# Modifying a nanobody against an AgmX/PglI domain protein

The target was an AgmX/PglI C-terminal domain-containing protein from Cystobacterineae.

Target sequence: MLVPLLVVLAAAPAAPDAGSPAATEVGPATPARGSGPEKLPFTPDTIREIVRAKQPDIERCWEQTLAGTDKPVDGKLQTHFVITPVGSVKQAKVVKKGTTLKDPALHRCVETVLSTMLFPRPPDGKDHPVEYPFNLKAVR

Starting nanobody, numbered sequentially along the chain: EVQLVESGGGLVQPGRSLTLSCAASGFDFRGADMGWYRQAPGKQRELVAAIDNGLILFADSVKGRFTISRDNAKNSIYLQMNSLRPEDTALYYCAAYDRRLRRDYWGQGTQVTVSS

Computed backbone of the complex, before any changes:
Amino acid sequence: MLVPLLVVLAAAPAAPDAGSPAATEVGPATPARGSGPEKLPFTPDTIREIVRAKQPDIERCWEQTLAGTDKPVDGKLQTHFVITPVGSVKQAKVVKKGTTLKDPALHRCVETVLSTMLFPRPPDGKDHPVEYPFNLKAVR
Amino acid sequence: EVQLVESGGGLVQPGRSLTLSCAASGFDFRGADMGWYRQAPGKQRELVAAIDNGLILFADSVKGRFTISRDNAKNSIYLQMNSLRPEDTALYYCAAYDRRLRRDYWGQGTQVTVSS
């Protein structure tokens, strides 16, 4: 938590915080799920779930890149991207350190998928770099 | 009793490095989101870096200079701070959000001062 970014960014409670940590307490008032990822709180847990929802698209990139081979091999893709103040993505890339699957076409496909993501707006109105590892297993 | 104990702060020259450590106890460490926050005099507390499983989230201001890691066996997180600058001077807090109990926990903070 990330004491949720909301808590920290709302760390504006300059008050002695006798009740403010309780006000920043992410209790049952957690934003309602269901409308879309951009309406969820800006926390690592929420960000992880949004990225995780793209796993099937990442796997499709992998399968399409390996079309014409007998089967894909297990591997890792370490990724980096930046969440903008409006919740969009920029600078999506597969980074060398931590990546075992080296095909440039795979990397470009993955980077395109990551660029389509939408996130909750950062409460502080600033860019937020993110690192995320994808583990790809060869399954039927 | 929940405890988050920061260590590793100090006075360093610009361009140097520090490693902060946070030892956690009294809550479900593996089920918590963990992070580092800082507050400079006269400024609001801000996120530095946070970690949830393999996902890492940074403040833009520390891009490429700081690294966060988590050791579940030691119930600890670490902040490696490289290429320190005077604007990194702040009181640095370890924080945890226990998702199961929906409770925030904060350490007492460790001071980092970057000055000639």

All structures and outcomes were computed predictions, with no experimental confirmation.

## Trial 1: G54S and D104L

G54S and D104L left the binder's predicted hold looser than that of the parent sequence, the best design so far. In CDR2, S54 rested against target P133, which glycine had only grazed. In CDR3, position 104 stayed peripheral. The binder also shifted, and the contacts did not explain the loss.

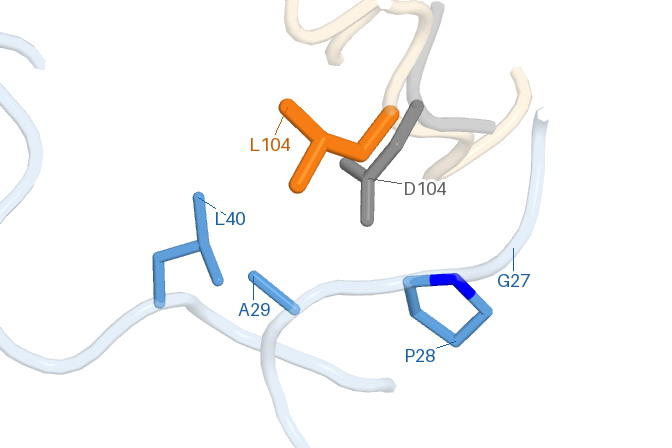
D104L near target P28 and A29, with the old binder laid onto the new pose (old side chain gray, new orange, target blue). Here and below, any dashes link polar atoms that lie close in one sampled model; only those that persist from model to model count as bonds in the text.

## Trial 2: F58Q and R102W

With F58Q and R102W present, the modelled hold loosened greatly. Binder F58 had made backbone hydrogen bonds to target H128 and P129 while packing against P129 and E131, whereas binder R102 had no steady partner. The variant could not be placed reliably, possibly for want of the aromatic ring.

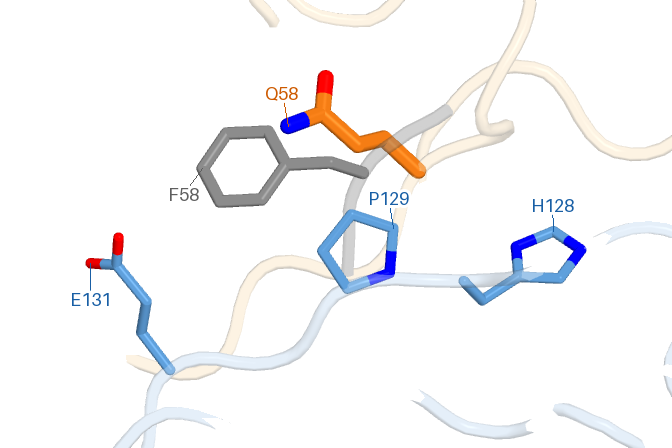
F58Q beside target H128, P129 and E131.

## Trial 3: M34K and F58V

It seemed that M34K and F58V left predicted affinity far lower. No dependable binding arrangement emerged. Valine may have been too short to cover target P129 and E131. Binder position 34 normally faces a nanobody's core, so lysine there could also have disturbed the fold.

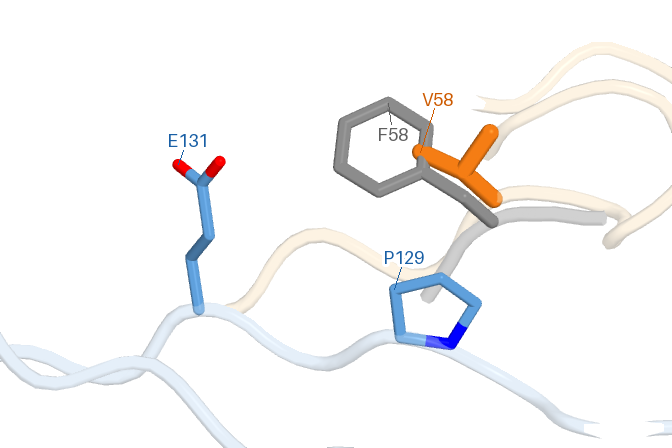
F58V beside target P129 and E131.

## Trial 4: D33V and R99Y

D33V and R99Y made the computed hold much looser. Binder R99 had lain against target D45, which binder D33, in CDR1, only brushed. Removing a positive charge beside that acid was a plausible cost, although the variant's placement was too uncertain to tell.

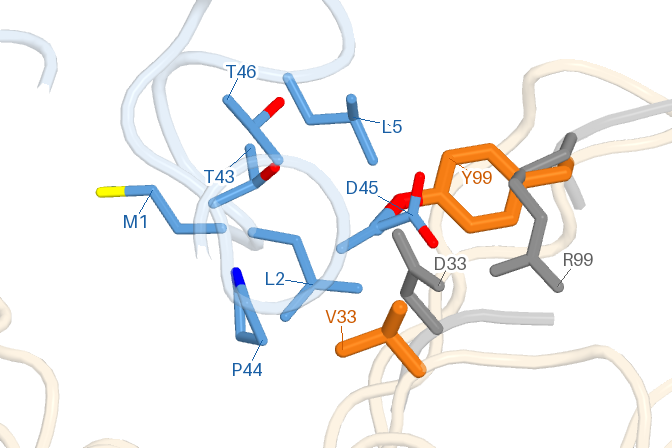
D33V and R99Y with target residues including T43, P44 and D45.

## Trial 5: D52N and A96M

Once D52N and A96M were present, the predicted hold tightened. In CDR2, D52 had formed a salt bridge with target R48 but sat near the like charge of target D45. Neutral N52 packed against target P44, and the binder shifted so that its D33 met target D45.

Relief of repulsion may have outweighed the lost salt bridge. Binder M96 made no steady contact, though an indirect contribution remained possible. Both changes entered the parent sequence.

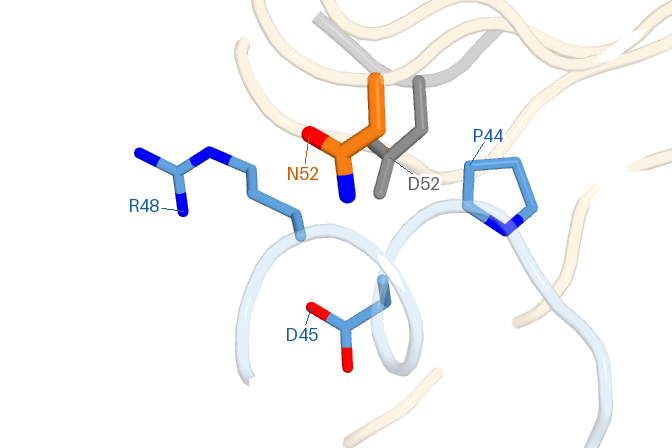
D52N beside target P44, D45 and R48.

## Trial 6: A50Y and R99H

A50Y and R99H appeared to leave computed affinity far lower. In the parent sequence, binder A50 touched target P44, and binder R99 formed a salt bridge with target D45. Tyrosine may have crowded the proline, and mostly neutral histidine would replace arginine's charge poorly. The complex could not be modelled with confidence.

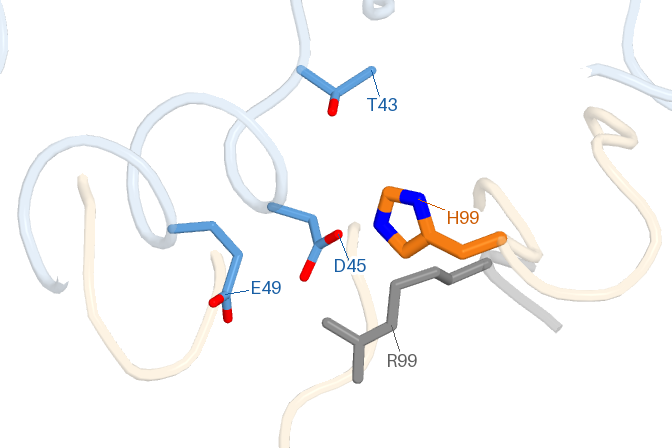
R99H near target T43, D45 and E49, with the variant laid onto the earlier pose.

## Trial 7: L55F and L57G

L55F and L57G left the modelled grip much weaker. Both CDR2 leucines had been well surrounded: L55 by target P44, I47, R48, V130 and Y132, and L57 by target F42, I47 and H128. Enlarging one side chain and deleting the other probably spoiled this largely hydrophobic fit, and no reliable complex emerged.

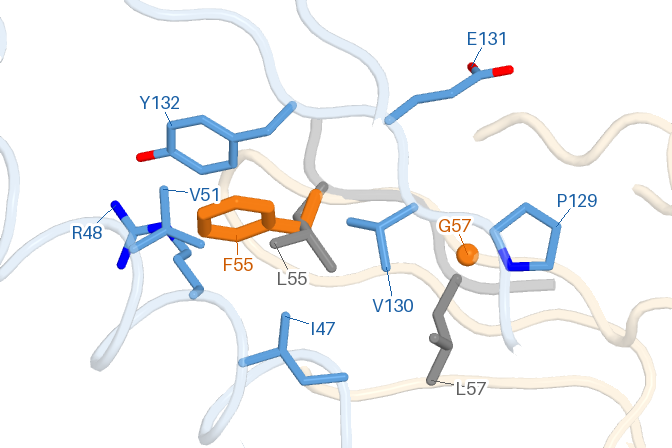
L55F and L57G laid onto the earlier pose, near target I47, R48, V130 and Y132.

## Trial 8: I56L and R102T

With I56L and R102T in place, the predicted hold loosened. Binder L56 kept the backbone hydrogen bond to target E131 and added packing there, while position 102 lost a glancing contact. The binder moved, however, separating its D33 from target D45 and breaking its D104 salt bridge to target R33. Those losses may have outweighed the gain.

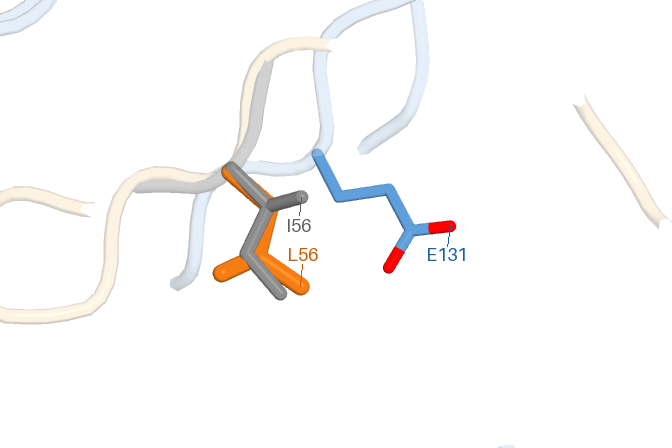
I56L beside target E131.

## Trial 9: L55W and D104Q

It seemed that L55W and D104Q lowered expected affinity sharply. Tryptophan may have been too bulky for leucine's place between the target's helix and strand, and glutamine could not preserve the salt bridge to target R33. The binder's position became uncertain.

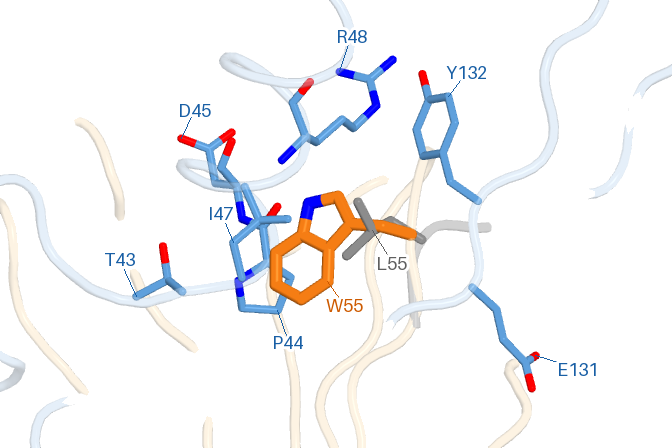
L55W laid onto the earlier pose, near target P44, I47, R48 and Y132.

## Trial 10: G54S and F58D

G54S and F58D left the computed hold far looser. The model gave no trustworthy arrangement. Aspartate at binder position 58 removed the ring and would have put negative charge near target E131. G54S, also present in trial 1, may have contributed.

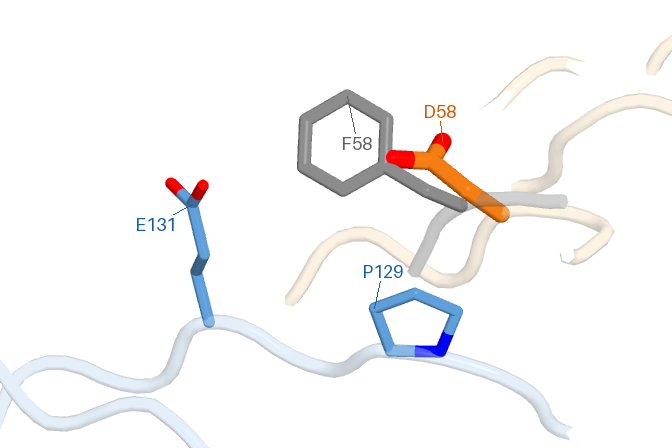
F58D beside target P129 and E131.

## Trial 11: G54Y and D98Q

When G54Y and D98Q were present, the modelled hold slackened. Binder Y54 gained a hydrogen bond and packing with target R48, while position 98 still had no steady partner. The binder shifted and its D104 lost target R33. Glycine's backbone freedom may have mattered more than the added contacts.

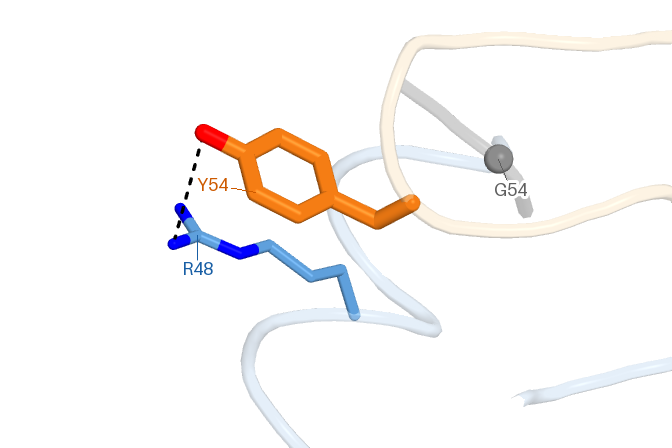
G54Y beside target R48, with the old binder laid onto the new pose.

## Trial 12: I56K and Y97L

I56K and Y97L appeared to leave predicted affinity higher. Binder K56 retained the backbone hydrogen bond to target E131. Its positive charge may have suited that acid, although no salt bridge was seen.

As the binder shifted, its N52 gained packing against target R48, while its positions 97 and 104 both let go of target R33, suggesting that contact was dispensable. Neither change was tested alone, and both joined the parent sequence.

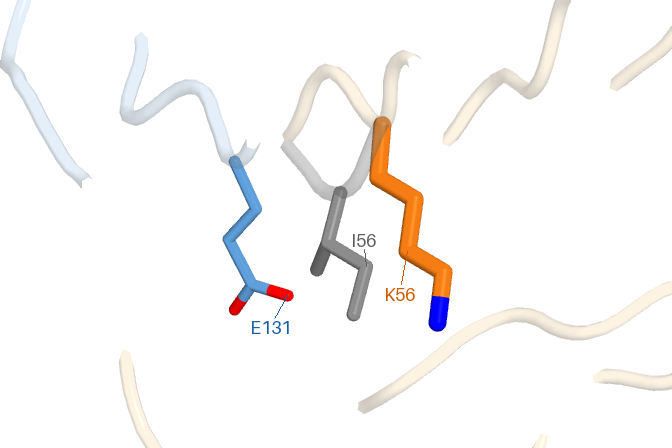
I56K beside target E131.

## Trial 13: N52D and L55W

N52D and L55W left the predicted hold far looser than the parent sequence's. Binder D52 regained the salt bridge to target R48 but lost asparagine's hydrogen bond to target D45. W55 reached the same partners as leucine, yet the binder shifted: its D33 lost target P44 and D45, its L57 lost target F42, and its R99 approached the like charge of target R48. Added charge, added bulk or both could have been responsible.

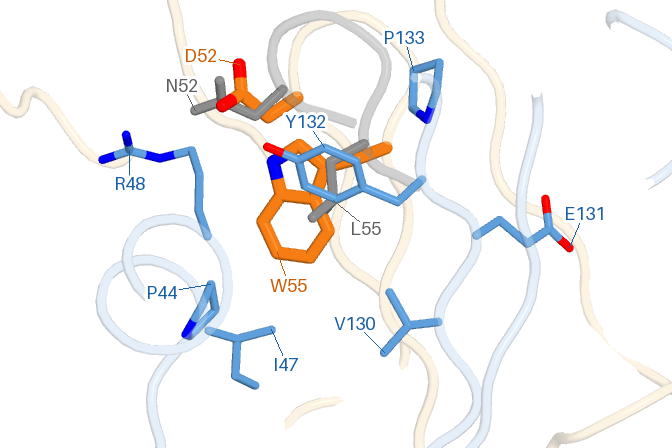
L55W and N52D with target residues including P44, I47, R48 and Y132.

## Trial 14: F58H and R99H

With F58H and R99H present, the computed hold loosened greatly. Binder H58 kept both backbone hydrogen bonds but no longer packed against target P129 and E131. Binder H99 touched target T43 and D45 without a salt bridge. Backbone pairing apparently could not make up for these side-chain losses.

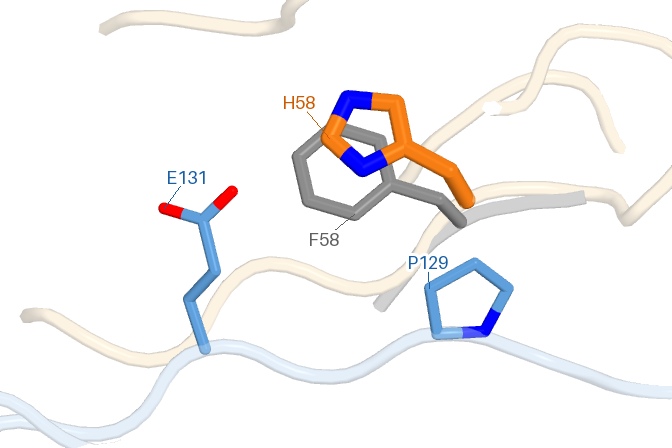
F58H beside target P129 and E131.

## Trial 15: L55H and D104S

It seemed that L55H and D104S left modelled affinity far lower. No convincing placement was found. Binder D104 had no steady partner by this stage, so the likelier cause was polar histidine in the largely hydrophobic site of binder L55.

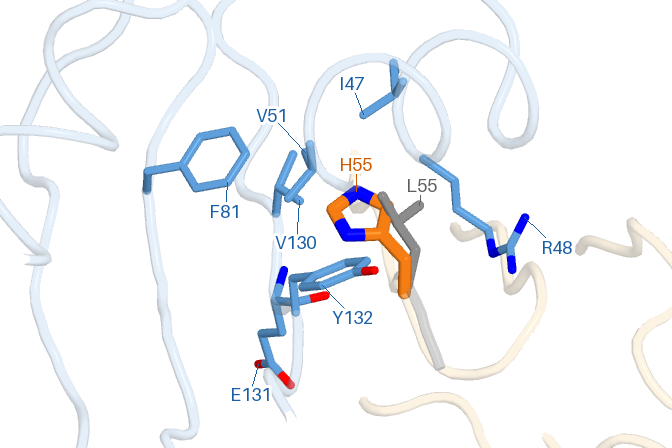
L55H laid onto the earlier pose, near target I47, R48, V130 and Y132.

## What the predictions favored

The best design came from trial 12. It carried D52N, I56K, A96M and Y97L, had a confidently modelled interface, and was predicted to bind far better than the start.

Final sequence: EVQLVESGGGLVQPGRSLTLSCAASGFDFRGADMGWYRQAPGKQRELVAAINNGLKLFADSVKGRFTISRDNAKNSIYLQMNSLRPEDTALYYCAMLDRRLRRDYWGQGTQVTVSS

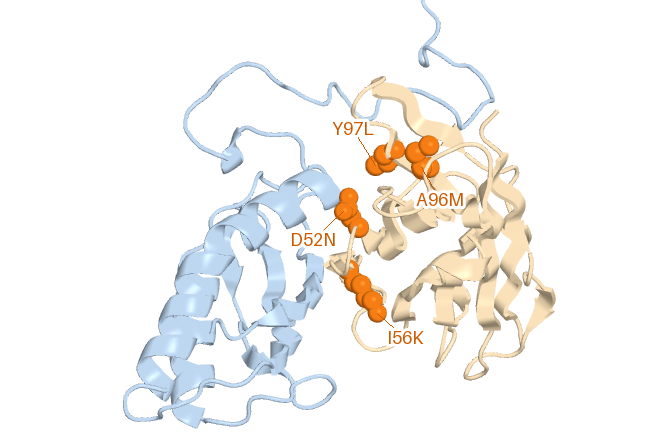
The final complex, with the target pale blue, the binder pale orange and side chains differing from the start as orange spheres.

CDR2 carried most of the interface. The predictions favored leucines at binder positions 55 and 57, between the target's helix and strand, and phenylalanine at 58 over target P129 and E131. The backbones of binder residues 56 and 58 paired with that strand, with lysine at 56 in the best design.

Around target P44, D45 and R48, they favored a binder with neutral asparagine at 52, positive arginine at 99, small alanine at 50 and aspartate at 33, which hydrogen-bonded to the backbone of target D45.

They argued against aromatic rings at binder position 55, smaller or polar residues at 58, negative charge at 52, and replacing G54 or R99. Because the changes came in pairs, each single-position preference remained an inference.